# Substitution by substitution: a minibinder for an McjB-like protein

The target is the microcin J25-processing protein McjB C-terminal domain-containing protein from Sphingobium.

Target sequence: MGFVLADGLSYGVGANQAIFLAIASDRYFCLSPKLNEAFLALAQGQNIDQHHIKSLIADRIICDAVGDNDIRAVRVPVAERSLATRAARYTRAVRSPVALFDRVYVKRVLAKKGLPRLLTQDLSNLLYERSERGADDIAQIVEAVHAAGRIFGAKDQCLSQSLLIRRQMQRCGYGAALVFGVRLLPFQAHCWLQRGVTVLDDHHEHVAQFTPVFAS

Starting minibinder, 66 residues: SAEQINAALAELAEAFGDDGDGMVEVDEPTDPEMPIDENTTYVDIIVEAPDGRLVRQRIYARRRPR

All structures here, and all verdicts on whether binding rises, falls or holds, are computed rather than measured.

## Trial 1: M23N

Met23, in the binder's first strand, lies against target Phe29 and Asp59. With asparagine in its place, computed binding goes down sharply.

The variant cannot be placed on the target with confidence. A short, polar side chain is probably a poor stand-in for methionine beside the Phe29 ring. The starting sequence remains the working design.

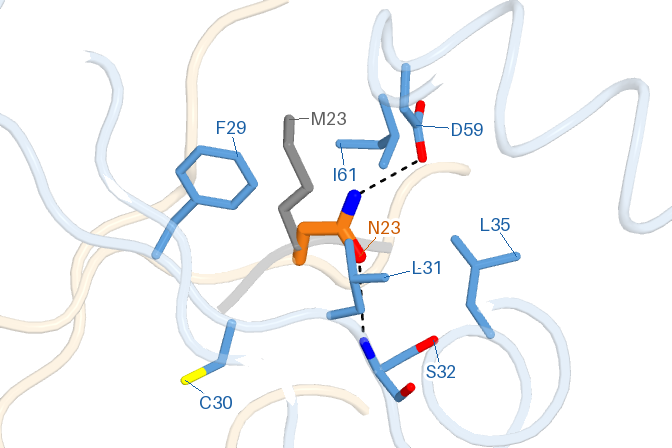
M23N near target Phe29, Leu31 and Asp59, with the old side chain in gray, the new one in orange and target residues in blue. In every panel, a dashed line is a polar contact in that particular model; only those that persist from model to model count as bonds in the text.

## Trial 2: I5W

From the binder's first helix, Ile5 touches target Leu184 and Leu185. Tryptophan here sends computed binding up by a wide margin.

Trp5 keeps the leucine contacts, reaches target Cys30 and Gln17, and hydrogen-bonds to the latter. Its indole likely fits because it offers both a broad nonpolar face and an NH donor. I5W enters the working design.

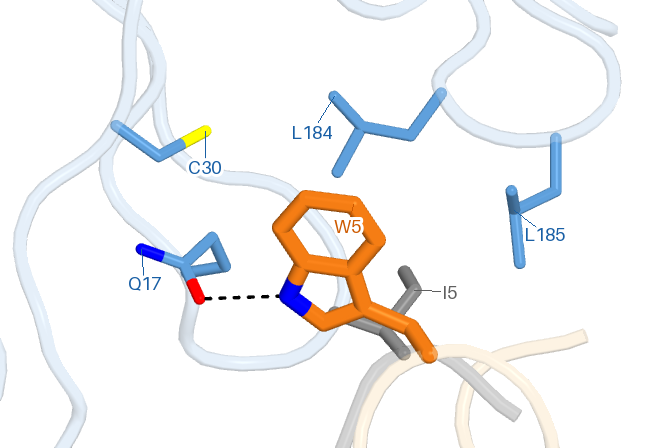
I5W among target Gln17, Cys30, Leu184 and Leu185.

## Trial 3: R62P

Arg62 sits in the binder's third strand and makes no lasting contact with the target. When it becomes proline, computed binding goes far down.

No reliable bound arrangement emerges. Proline restricts the backbone and lacks the NH used in strand pairing, so it may damage the binder's own fold. Arg62 stays.

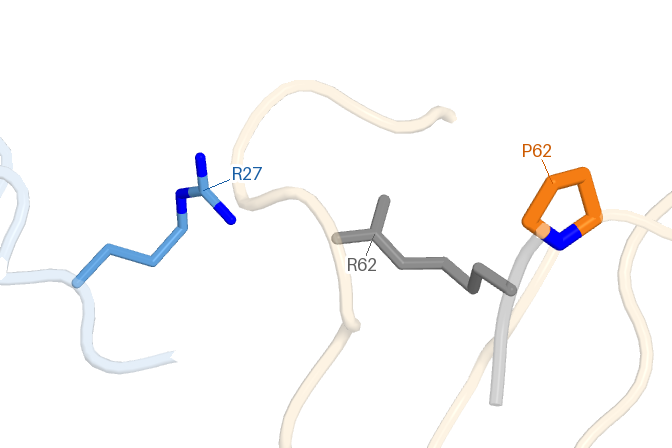
R62P near target Arg27, with the variant overlaid on the earlier design's pose.

## Trial 4: V24W

Val24, in the binder's first strand, rests on target Cys30 and pairs with it through a backbone hydrogen bond. Computed binding goes down with tryptophan here.

Trp24 keeps that pairing and extends to target Ser32 and Pro33, but binder Phe16 loses contact with those same residues. The large ring may simply crowd out a useful neighbor. Valine is retained.

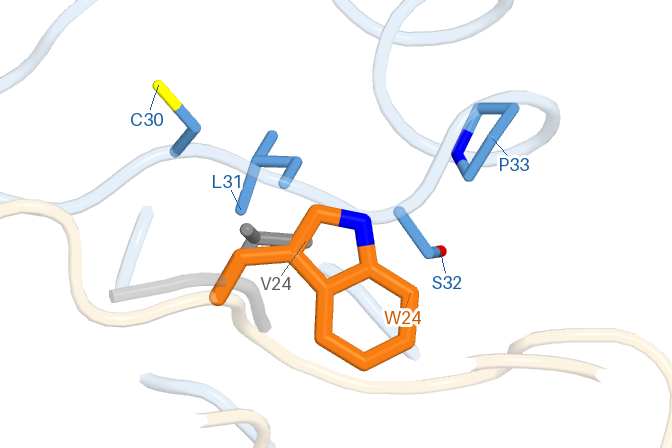
V24W beside target Cys30, Ser32 and Pro33.

## Trial 5: R66M

The binder's last residue, Arg66, has no consistent partner on the target. Swapping it for methionine leaves computed binding about the same.

Methionine finds no partner either, suggesting that this tail position contributes little. The substitution is not kept.

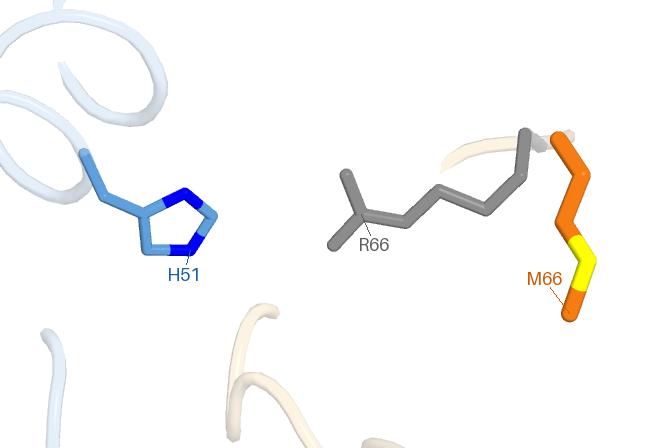
R66M, shown with target His51.

## Trial 6: A49W

Ala49, in the binder's second strand, only grazes target Pro186. With tryptophan there, computed binding holds roughly steady.

Trp49 lies against target Pro186 and Gln188, and binder Gln57 gains contacts along the same stretch. The added contact brings no clear benefit, for no evident reason, and the working design keeps alanine.

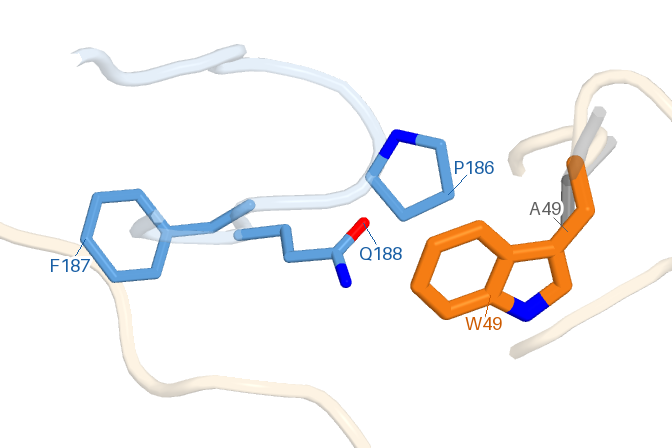
A49W next to target Pro186, Phe187 and Gln188.

## Trial 7: D21L and R64V

Two binder loop residues change together. Asp21 hydrogen-bonds to target His51 and Ser55, while Arg64 touches target Ala58 and forms a salt bridge with Asp59. With leucine and valine in their places, computed binding goes down steeply.

Leu21 makes a backbone hydrogen bond to target Ser32 and Val64 still touches Asp59, but the original polar links are gone. Binder Phe16 also leaves target Ser32 and Pro33. Any of these losses could matter, and neither substitution is carried forward.

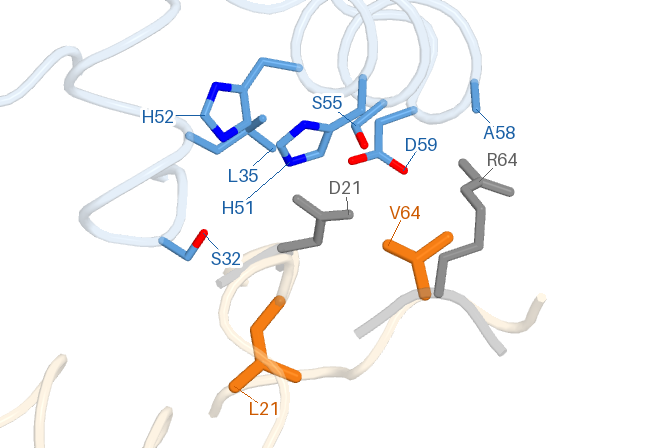
D21L and R64V with target Ser32, His51, Ser55, Ala58 and Asp59.

## Trial 8: G20Q and R64M

In a binder loop, Gly20 hydrogen-bonds through its backbone to target Ser32. It becomes glutamine while Arg64, the salt-bridge partner of target Asp59, becomes methionine. Computed binding goes a long way down.

Gln20 merely brushes Ser32, and Met64 touches Asp59 without pairing charges. The loop may need glycine's flexibility, or Asp59 may favor a positive neighbor; this trial cannot separate the two. Both substitutions are dropped.

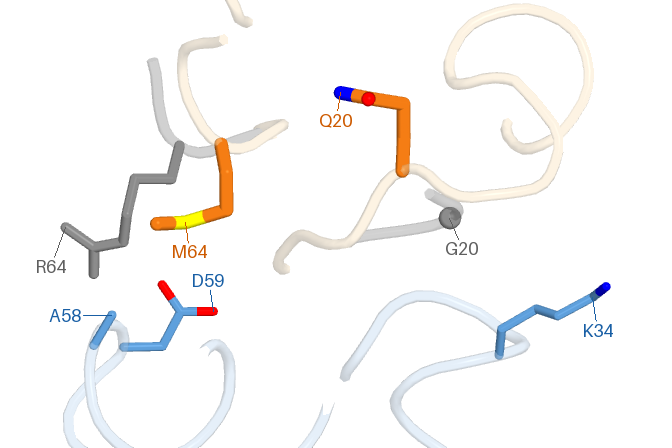
R64M and G20Q with target Lys34, Ala58 and Asp59.

## Trial 9: D19L and R66H

Binder loop residue Asp19, which touches target His51, becomes leucine, and the unengaged Arg66 becomes histidine. The pair takes computed binding down.

Leu19 settles on target Ser32 and Pro33, which binder Phe16 no longer touches, and binder Trp5 sits less snugly against target Gln17. Because His66 stays unengaged, the rearrangement around Leu19 is the likelier cause, though it is not tested alone. Neither is kept.

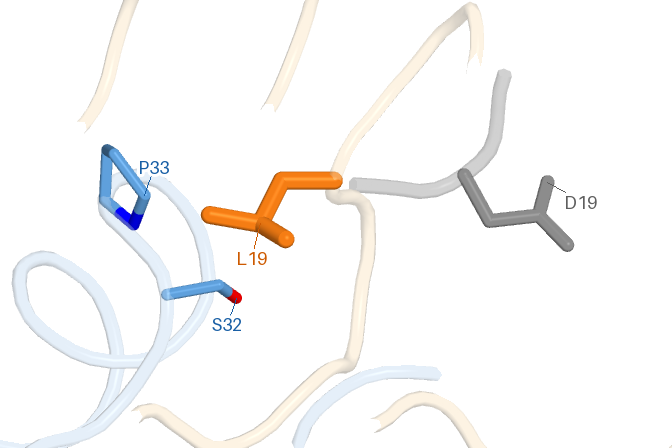
D19L by target Ser32 and Pro33, with the old binder overlaid on the new pose.

## Trial 10: P50G

Pro50, in a binder loop, leans on target Arg183 and Pro186. Computed binding is essentially unchanged by a switch to glycine.

Gly50 has no stable target contact, so the proline's contacts seem dispensable, or are offset by gains elsewhere, such as binder Val26 meeting target Tyr28. Proline stays.

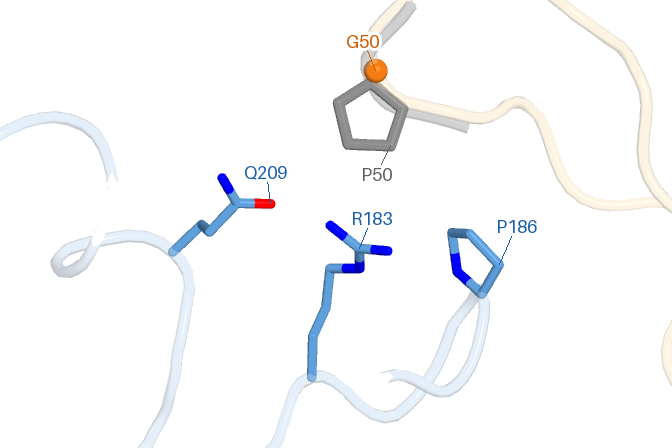
P50G near target Arg183, Pro186 and Gln209.

## Trial 11: E25F and E33S

Glu25, in the binder's first strand, forms a salt bridge with target Arg27, while binder loop residue Glu33 has no regular contact. Changing them to phenylalanine and serine leaves computed binding about level.

Phe25 lies against target Arg27 and Phe29, Ser33 remains free, and binder Asp27 takes up a salt bridge with that arginine. These new interactions may balance the lost one. The working design is unchanged.

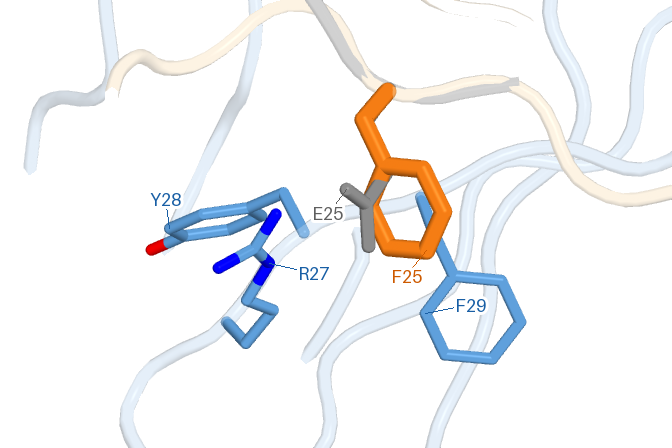
E25F alongside target Arg27, Tyr28 and Phe29.

## Trial 12: D19S and V24E

Serine replaces binder Asp19, the loop residue touching target His51, and glutamate replaces Val24, the strand residue paired with target Cys30. Computed binding goes down heavily.

The prediction yields no trustworthy complex to inspect. Burying a charge in valine's nonpolar spot is a plausible cause, although D19S may contribute. Both are discarded.

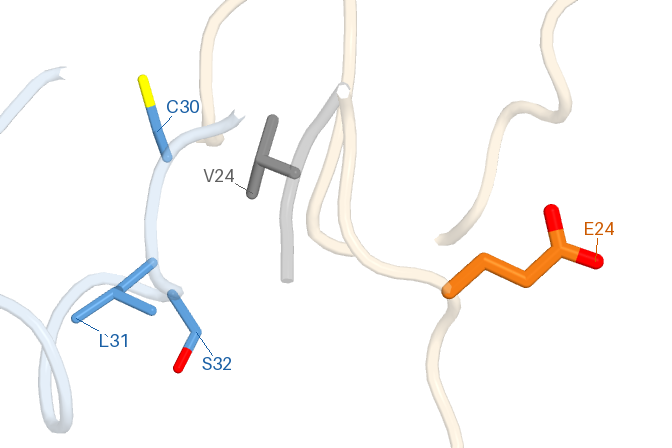
V24E near target Cys30, Leu31 and Ser32, with the variant overlaid on the earlier design's pose.

## Trial 13: F16I

Phe16 reaches from the binder's first helix to target Ser32 and Pro33. With isoleucine instead, computed binding goes far down.

Ile16 makes no lasting target contact, and binder Asp21 loses its hydrogen bond to target Ser55. The shorter, branched side chain probably cannot span the gap and may unsettle the adjoining loop. Phe16 is retained.

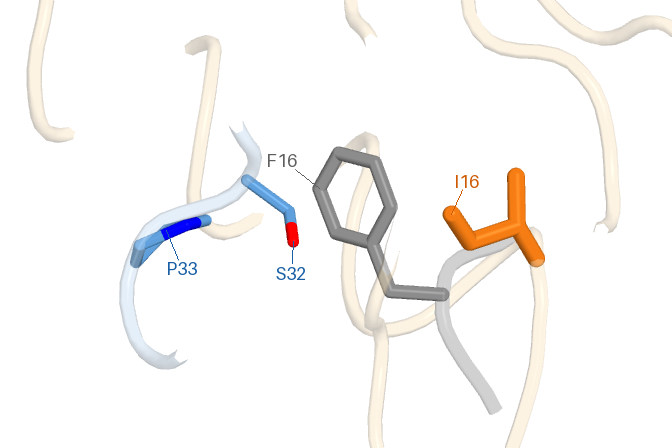
F16I opposite target Ser32 and Pro33.

## Trial 14: R64K

Lysine replaces binder Arg64, which rests on target Ala58 and forms the salt bridge to Asp59. Computed binding stays about where it was.

Lys64 only skims those residues, so a close salt bridge appears unnecessary. A nearby positive charge may be enough, which would fit trials 7 and 8, although each included a second substitution. Arginine stays.

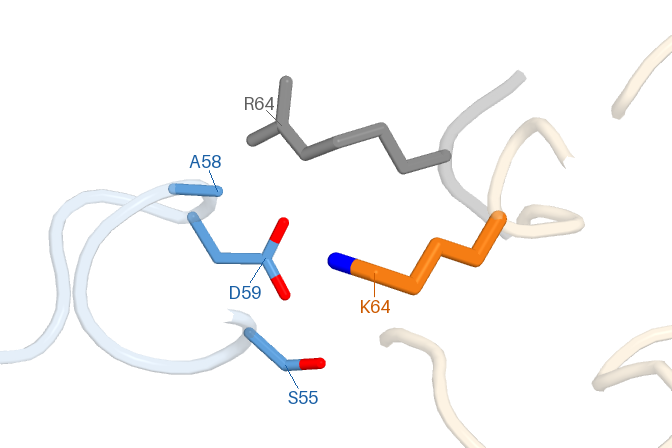
R64K with target Ser55, Ala58 and Asp59.

## Trial 15: G22W and V26L

Both positions lie in the binder's first strand, where Gly22 hydrogen-bonds through its backbone to target Ser32 and Val26 touches target Phe187. With tryptophan and leucine, computed binding goes up.

Trp22 keeps the backbone pairing and covers target Ser32 and Pro33, taking over from binder Phe16. Leu26 pairs with the backbone of target Tyr28 and nestles among Tyr28, Phe29, Cys30, Leu184 and Phe187. Fuller packing along the strand likely explains the gain, but the credit cannot be divided. Both join the working design.

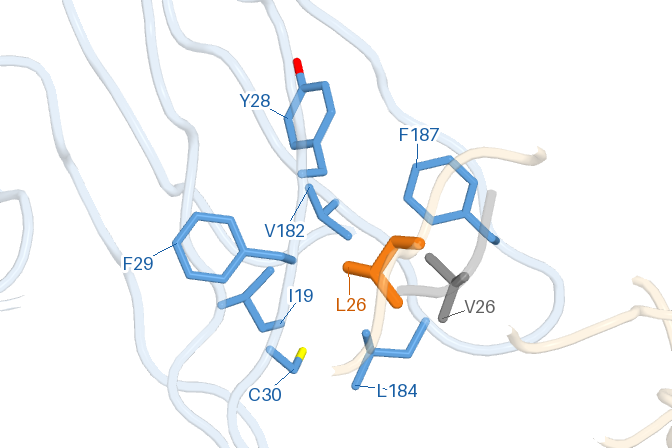
V26L surrounded by target Tyr28, Phe29, Cys30, Leu184 and Phe187.

## Trial 16: D27R

Binder Asp27, in the loop after the first strand, lies against target Phe187. Computed binding goes up when it becomes arginine.

The new arginine hardly meets Phe187, but binder Glu28 now contacts target Phe187 and Gln188, and binder Asp18 reaches target Lys34. The loop may settle better, or the reversed charge may suit nearby target Asp26; the arginine's own contacts do not explain the gain. D27R is kept.

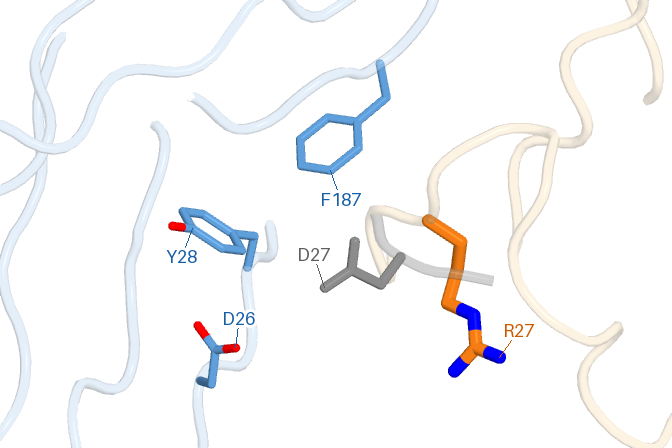
D27R near target Asp26, Tyr28 and Phe187.

## What this target wants from a binder

The best design overall carries I5W, G22W, V26L and D27R. Its computed binding is far above that of the start, and its interface is predicted with confidence.

Final sequence: SAEQWNAALAELAEAFGDDGDWMVELREPTDPEMPIDENTTYVDIIVEAPDGRLVRQRIYARRRPR

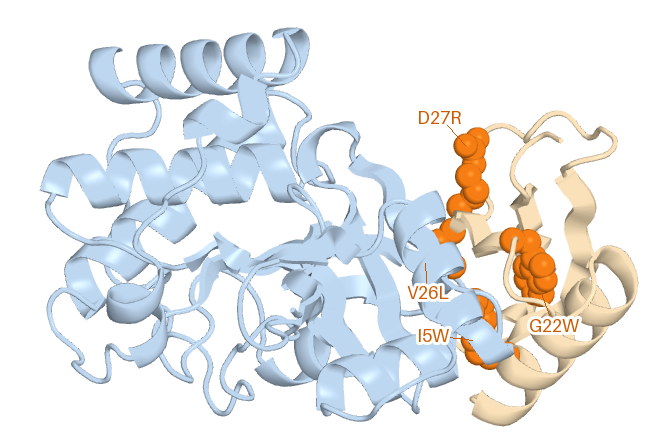
The final complex, with the target in pale blue, the binder in pale orange and side chains that differ from the start as orange spheres.

The predictions favor a binder strand whose positions 22, 24 and 26 pair with the backbone of target Ser32, Cys30 and Tyr28. Its side chains do best when nonpolar and sized to their sites: methionine at 23, compact valine at 24, and tryptophan at 22 together with leucine at 26. From the helix, tryptophan at 5 links target Gln17 and Cys30 with Leu184 and Leu185. An aromatic cover for target Ser32 and Pro33 also appears favored, from binder position 16 or 22 but not 24.

Around this core, the predictions favor arginine over aspartate at binder position 27. They also support keeping Asp19, Gly20, Asp21 and a positive residue at 64, though the evidence comes largely from paired substitutions. Positions 25, 33, 49, 50 and 66 tolerate some change without a predicted gain.

The changes to avoid are a short polar residue at 23, bulk or probably negative charge at 24, isoleucine in place of Phe16, and proline at strand position 62, even though that residue has no steady hold on the target.